# Nanobody design against a VapC family toxin

The starting design is a nanobody (VHH) that meets its target, a type II toxin-antitoxin system VapC family toxin from Flavisolibacter ginsenosidimutans, with all three CDR loops. Structures and mutation effects are all computed predictions, not measurements.

Target sequence: MTGNKVILDTNIIIELFKKNENVRSIVARIEMVCVPLIVLGELRLGAYRSKNPTAKEKEIEDFLSTSVLLLLNDRTTKIYAGTKAALLLKGRAIPENDIWIAAIALQQALPFYTHDAHFREVDGLQLFNPLSSI

Starting nanobody: QVQLVESGGGLVQAGASLRLSCAASGSISSSDAYVMGWYRQAPGKQRELVAAIPSDNDNTNYADSVKGRFTISRDRAKNMVYLQMNSLKPEDTAVYYCNFILWSGLGQENSWGQGTQVTVSS

Structure prediction before any mutation:
């Protein structure tokens, strides 16, 4: 079975919720959207800090009903540690949550869609190019 | 360290099939995290991902240009990864490289084979 599976970062999902037509058209062509657990945590933080937490949580739940949630396991911790050690060795700091998100994406060997250029520092991470065919 | 040996390349006509094999050797624990994959490089072009498969699940990632034609698979007992290439086109002509990314107690290791030539004539 061949699949069009793409992992979405928090900033991409926020653009979907804001109804950005460019991002919506790109994501609509993805056969299977995957959400790292850490990204879900970030989305919920935004929802719980909003004026309408219940409505925002519902929005997240509706999105997840058509997505695959990617969890962490023991092997994820090895990828996190190896990735962080490599980043520290070359003097490249990226936010802690982004290292965990990257580790989940590396573990799945799936393309990762993000607006954040920091992820270019992560060796082995396959960045999704929205300008190419899906 | 992990060493990789590719085989199965050759010259074929458009529409034909080939199966590439990659043998991984070295110290690999069943508890290690790793990703195996195939990349290719045509003359004058950058190396591009063709397909990848992670150690602990069957999620596969394919380049758009090969979806529906190529299938990546593996044999964990033999430490082998395969690329079944069907309906070959002249634009598939490239050197195909096996890739292995390992995360272990020694950190991150990114290993490449020497490559195997695939040539597809029209």
């Amino acid at each position: 079975m061949t699949g069009n599976k793409v992992i979405l970062d928090t900033n991409i999902i926020i653009e979907l919720f804001k109804k950005n037509e460019n991002v919506r058209s790109i994501v609509a062509r993805i056969e299977m959207v995957c959400v790292p657990l850490i990204v879900l945590g970030e989305l919920r933080l935004g929802a719980y800090r909003s004026k309408n937490p219940t409505a925002k949580e519902k929005e997240i739940e509706d999105f997840l009903s058509t997505s695959v949630l990617l969890l962490l396991n023991d092997r994820t911790t090895k990828i996190y540690a190896g990735t962080k050690a490599a980043l520290l060795l070359k003097g490249r700091a990226i936010p802690e949550n982004d290292i965990w998100i990257a580790a989940i994406a590396l573990q799945q060997a799936l393309p990762f869609y993000t607006h954040d250029a920091h992820f270019r520092e992560v060796d082995g991470l396959q960045l999704f190019n929205p300008l190419s065919s899906i | 360290q992990v060493q990789l040996v590719e085989s199965g390349g050759g010259l074929v006509q458009a529409g034909a099939s080939l199966r590439l094999s990659c043998a991984a050797s070295g110290s690999i624990s069943s508890s290690d995290a790793y990703v195996m994959g195939w990349y290719r490089q045509a003359p004058g072009k950058q190396r591009e991902l063709v397909a990848a498969i992670p150690s602990d699940n069957d999620n596969t990632n394919y380049a758009d240009s090969v979806k529906g034609r190529f299938t990546i698979s593996r044999d964990r007992a033999k430490n082998m990864v395969y690329l079944q290439m069907n309906s070959l086109k002249p634009e598939d002509t490239a050197v195909y490289y096996c890739n292995f990314i390992l995360w272990s107690g020694l950190g991150q290791e990114n290993s490449w084979g020497q490559g195997t030539q695939v040539t597809v004539s029209s």

Numbering is sequential along each chain, not by an antibody scheme. Residues belong to the nanobody unless marked as the target's.

CDR1 lies against the helix bearing target R75, K78 and I79. CDR2 covers target Q107 to A109 and reaches target P111 and Q126. In CDR3, W103 rests on target I79, G82 and L106. This design serves as the first lead.

Step 1. M36W changes a CDR1 residue with no steady target contact, and N59S shortens a CDR2 side chain that hydrogen-bonds to target K5 and Q108. Taken together, they are predicted to favor binding, and the variant becomes the current lead. W36 stays off the target and S59 only grazes target K5. The contacts do not explain the gain, but they suggest that the asparagine's bonds are dispensable.

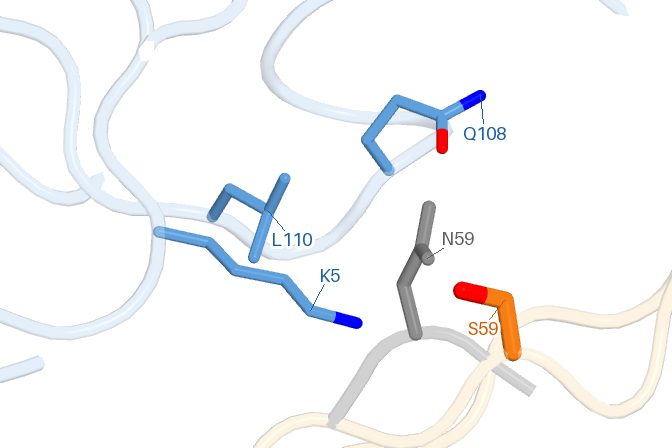
N59S near target K5, Q108 and L110, with the old side chain gray, the new one orange and target residues blue. The close-ups each come from a single predicted structure, whose polar contacts are dashed; the text goes by what most predictions agree on, which may be fewer bonds.

Step 2. Q108R replaces the CDR3 glutamine that rests on target G82 and hydrogen-bonds to the backbone of target D123. Predicted binding with Q108R worsens sharply, so the current lead stays. No reliable pose emerges. Arginine is longer and positively charged, and probably fits poorly where a neutral amide sits close to the target's main chain.

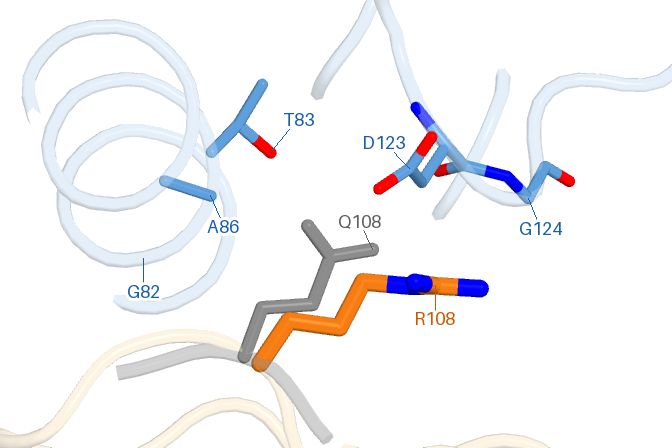
Q108R with target G82, T83, A86, D123 and G124.

Step 3. S31G removes a side chain that, along with its backbone, hydrogen-bonds to target K78. S59A and G107A alter residues that brush target K5 and G82, respectively. In their presence, modelled binding appears greatly diminished, and all three are dropped. The binder's placement becomes uncertain. A more flexible CDR1 or a methyl group crowding CDR3 could be responsible, but the effects cannot be separated.

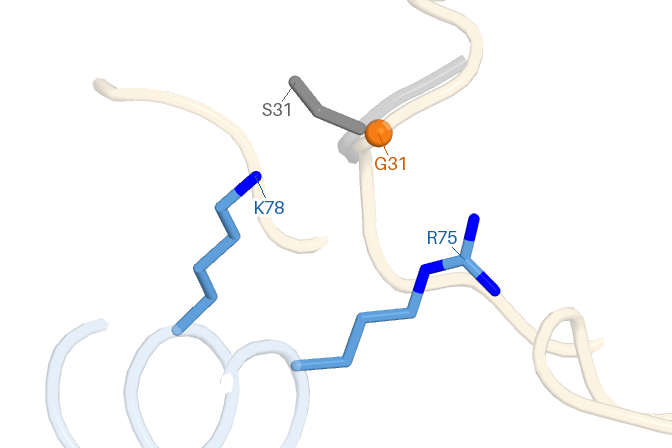
S31G with target R75 and K78.

Step 4. S30D changes a residue with a backbone hydrogen bond to target R75. D56E lengthens a CDR2 acid that hydrogen-bonds to target N73 and Q107 and packs against the latter. As a result of the pair, predicted affinity increases, and both enter the current lead. The existing contacts survive, and E56 adds a salt bridge to target R75. Glutamate's extra reach plausibly helps, although D30 also brings negative charge near that arginine and may contribute.

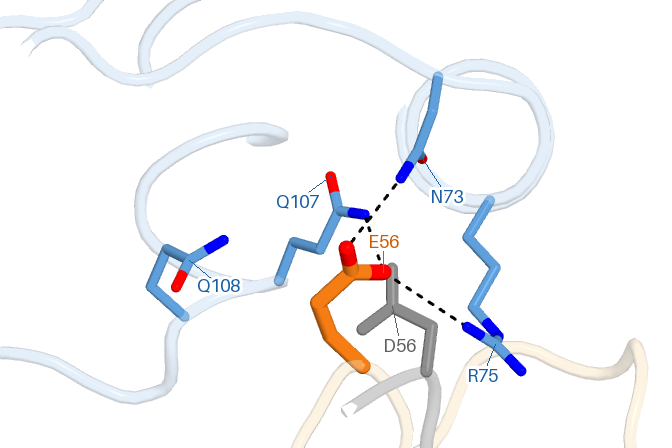
D56E with target N73, R75, Q107 and Q108.

Step 5. N57F and S59F put aromatic rings at CDR2 positions that lightly touch target Q108 and K5, respectively, while G107A again adds a methyl near target G82. As a set, they appear to strongly disfavor binding in the prediction and are not kept. No dependable pose is found. The rings may suit this polar patch poorly, but G107A, shared with step 3, is also a suspect.

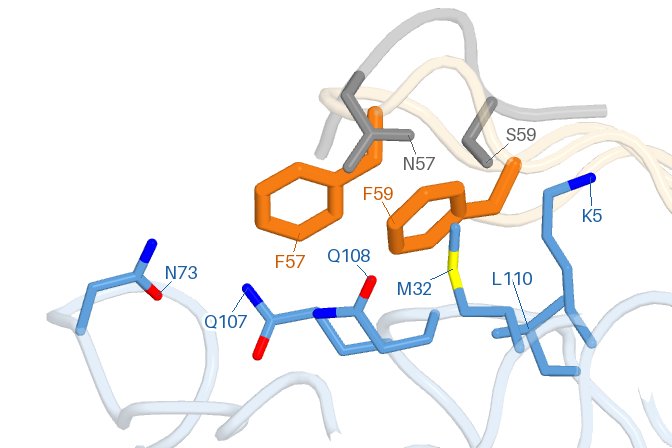
S59F and N57F with target K5, Q107, Q108 and L110.

Step 6. V35F enlarges the valine packed against target A109, and N110Y changes a CDR3 residue with no lasting target contact. Computed binding with the pair worsens markedly, leaving the current lead unchanged. The complex has no well-defined arrangement. Valine may already fill the space against target A109, though an effect of tyrosine on CDR3 cannot be excluded.

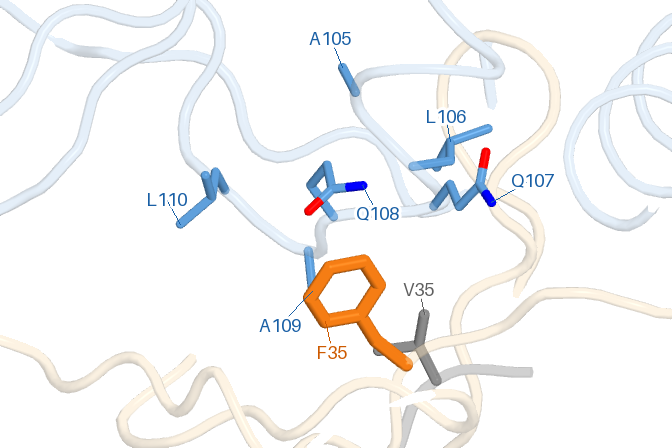
V35F laid onto the earlier design's pose, with target L106 to L110.

Step 7. D32I replaces an acid whose backbone bonds to target R75. G107I adds bulk beside target G82, and N110P alters a position without steady contact. With these present, predicted binding is much diminished, and none is retained. The binder cannot be placed with confidence. Isoleucine at 32 removes charge beside a basic helix, while losing glycine and adding proline both restrict the CDR3 backbone, so several causes are plausible.

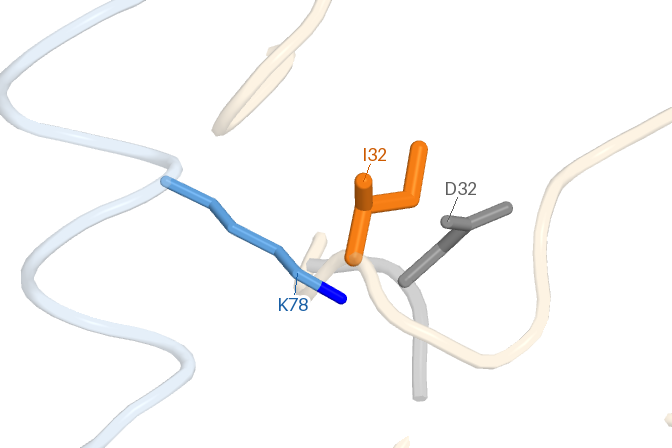
D32I laid onto the earlier design's pose, with target K78.

Step 8. A33D puts an acid where alanine packs against target R75 and I79, and N57D adds another at a position skimming target Q108. As a result, expected affinity decreases steeply, and the current lead stands. No trustworthy pose remains. Burying a carboxylate against target I79 would be costly even with an arginine nearby, though N57D may share the blame.

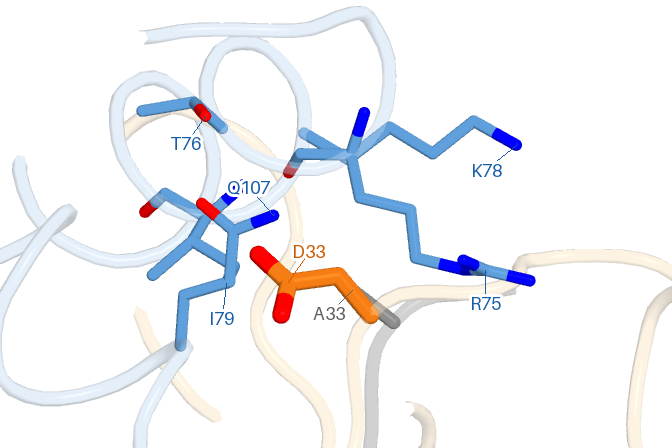
A33D laid onto the earlier design's pose, with target R75, K78 and I79.

Step 9. S31D replaces the serine that bonds to target K78 through both side chain and backbone. Taken on its own, it appears binding-neutral in the model and is not adopted. D31 keeps only the backbone bond. Elsewhere, D32 loses its backbone bond to target R75 and N61 gains packing on target P111. The serine hydroxyl thus seems replaceable, and the added charge forms no salt bridge.

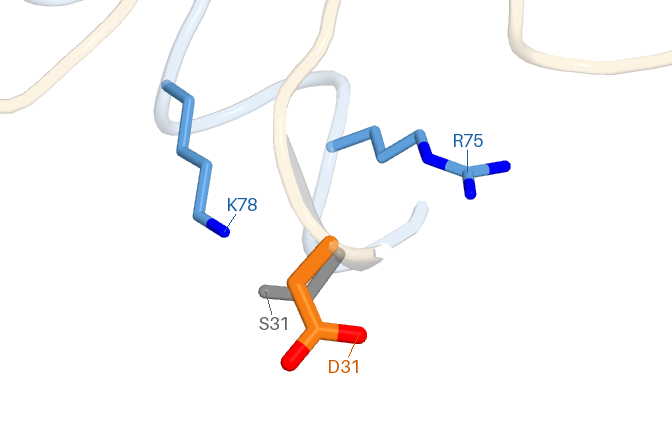
S31D with target R75 and K78.

Step 10. V35H changes the valine on target A109, and A52K lengthens a CDR2 alanine that barely reaches target A109 and Q126. Predicted binding with both worsens severely, and they are discarded. The pose is unresolved. Two small nonpolar residues near the same target alanine become larger and polar, which probably disrupts a close fit.

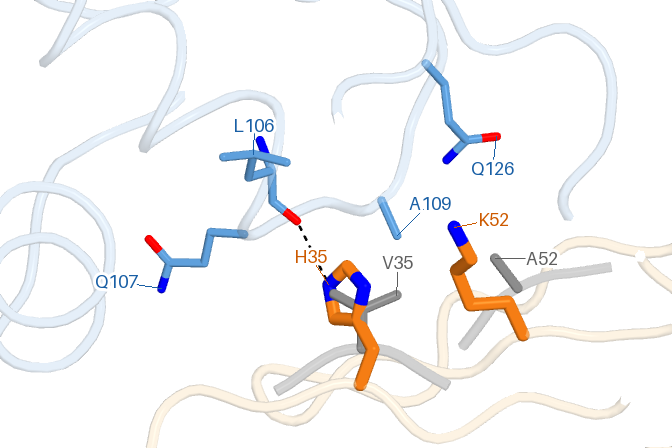
V35H and A52K with target L106, Q107, A109 and Q126.

Step 11. D30S restores serine at a position whose backbone bonds to target R75, and A33V enlarges the alanine lying on target R75 and I79. In the presence of the pair, modelled binding appears far weaker, so the current lead is retained. With no credible pose, contacts offer no explanation. Serine at 30 was tolerated earlier, so the trouble may lie in how valine fits this particular version of the loop.

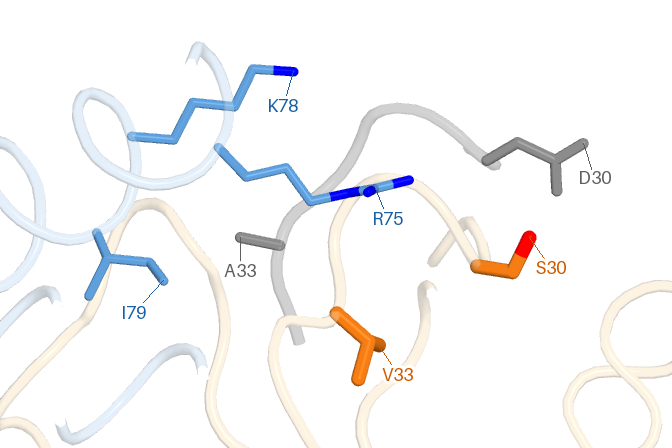
A33V and D30S laid onto the earlier design's pose, with target R75, K78 and I79.

Step 12. P54S replaces the CDR2 proline packed against target Q108 and A109. As a result of P54S, predicted affinity increases, making this the current lead. S54 still rests on target Q108 and now hydrogen-bonds to the backbone of target Q107. S59 gains a bond to the backbone of target Q108, and N61 packs on target P111. In CDR1, D32 forms a salt bridge with target K78, while D30, D32 and A33 loosen their hold on target R75. Serine supplies a hydrogen-bond donor that proline lacks, and probably lets CDR2 settle along the target's main chain.

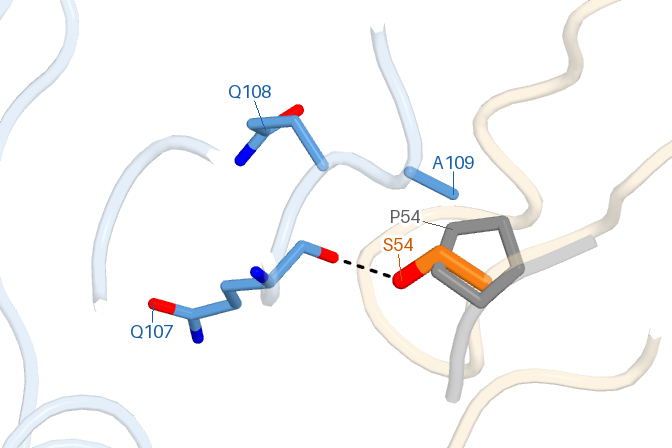
P54S with target Q107, Q108 and A109.

Step 13. A33F enlarges the residue on target I79, and S54V removes the hydroxyl from the residue bonded to the backbone of target Q107. N61L replaces an amide that packs on target P111 and bonds to target Q126. Together, they are predicted to disfavor binding heavily and are set aside. No convincing pose results. Two polar contacts are probably lost, and phenylalanine may be too large for its site.

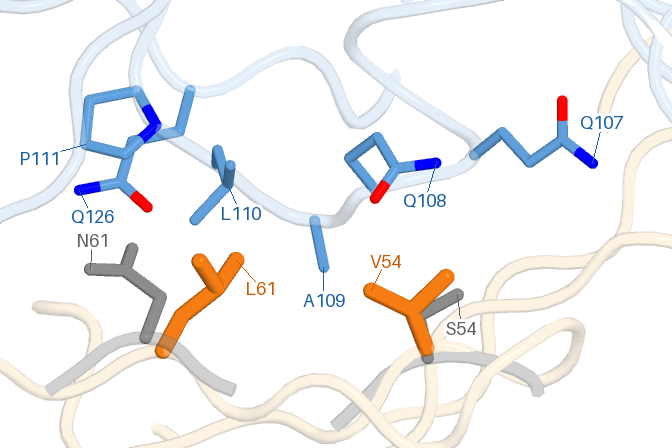
N61L and S54V laid onto the earlier design's pose, with target Q107, Q108, P111 and Q126.

Step 14. D32N neutralizes the acid paired with target K78, S59G strips the serine that packs and bonds at target Q108, and I101P changes a CDR3 residue grazing target G124. Computed binding with the three worsens greatly, and the current lead stays. The binder takes a different pose, in which N32 has no steady contact and G59 and P101 only brush target E31 and T66, respectively. Changing all three loops at once may remove too much support for the original placement.

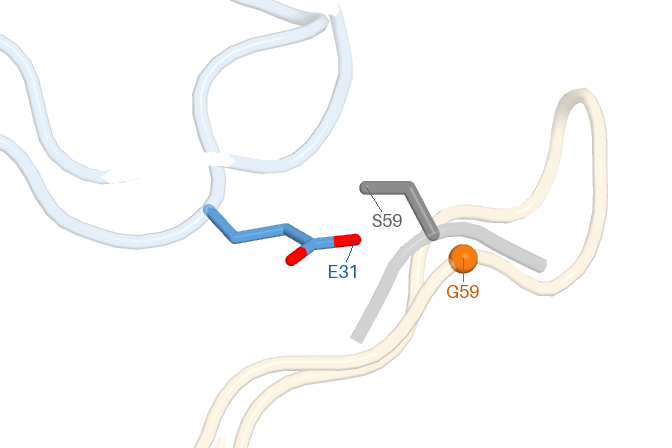
S59G with target E31, the old binder laid onto the new pose.

Step 15. D30N changes a residue now only skimming target R75, S31D replaces the serine bonded to target K78, and A33V enlarges the alanine on target I79. In their presence, predicted binding is enhanced, and all three join the current lead. N30 and D32 make backbone bonds to target R75, V33 packs on target R75 and I79, and D31 keeps the backbone bond to target K78. E56 also packs on target R75, and I101 on target G124. The D32 salt bridge, the packing of S54 on target Q108 and the E56 bond to target N73 are lost. CDR1 seems to reseat around the arginine. Given steps 9 and 11, the benefit probably depends on the combination and on the surrounding sequence, which now includes S54.

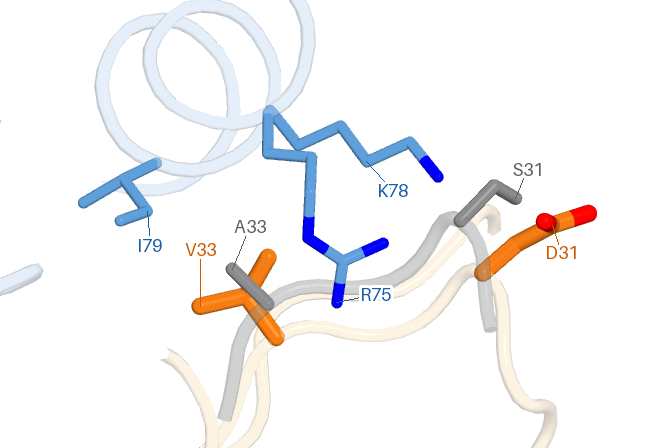
A33V and S31D with target R75, K78 and I79.

Step 16. D31Y changes the residue whose backbone bonds to target K78, V35K replaces the valine on target A109, and T60I alters a CDR2 residue lightly touching target T2 and L110. As a result, expected affinity decreases sharply, and none is kept. The pose is again uncertain. Lysine would bring a long, charged chain into a small nonpolar contact, though the other mutations may also matter.

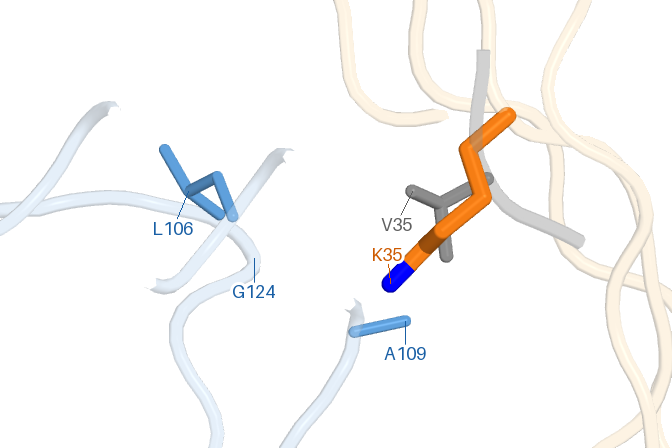
V35K with target L106, A109 and G124.

The best design is the lead from step 15, carrying S30N, S31D, A33V, M36W, P54S, D56E and N59S. It is predicted to bind far better than the start, with a confidently modelled interface.

Final nanobody: QVQLVESGGGLVQAGASLRLSCAASGSISNDDVYVWGWYRQAPGKQRELVAAISSENDSTNYADSVKGRFTISRDRAKNMVYLQMNSLKPEDTAVYYCNFILWSGLGQENSWGQGTQVTVSS

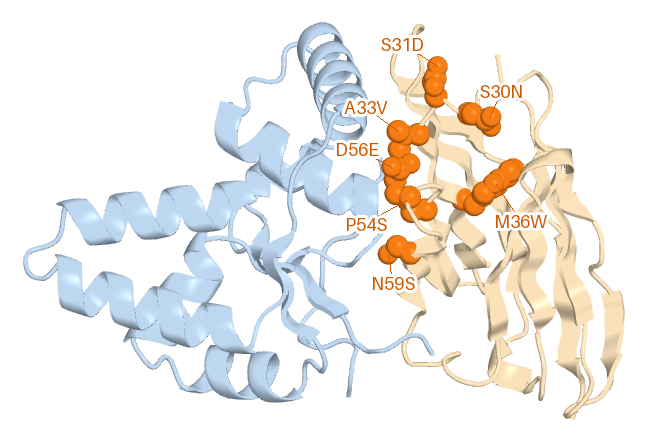
The whole final complex, with the target pale blue, the binder pale orange and side chains that differ from the start as orange spheres.

Against this target, the predictions favor a CDR1 whose compact polar residues at 30 to 32 present their backbone to target R75 and K78. Small nonpolar side chains suit position 33, on target I79, and position 35, on target A109, although valine at 33 depends on its context. In CDR2, they favor serines at 54 and 59 bonding to the backbone of target Q107 and Q108, glutamate at 56 pairing with target R75, and asparagine at 61 reaching target Q126. In CDR3, the never-varied W103 supplies a broad aromatic contact with target I79, G82 and L106 and a hydrogen bond to target T83, while neutral Q108 rests on target G82.

The clearest thing to avoid is arginine at binder position 108. The predictions also caution against bulk or charge at 33 and 35, hydrophobic replacements for the polar CDR2 contacts, and loss of G107, though these were only tested alongside other mutations.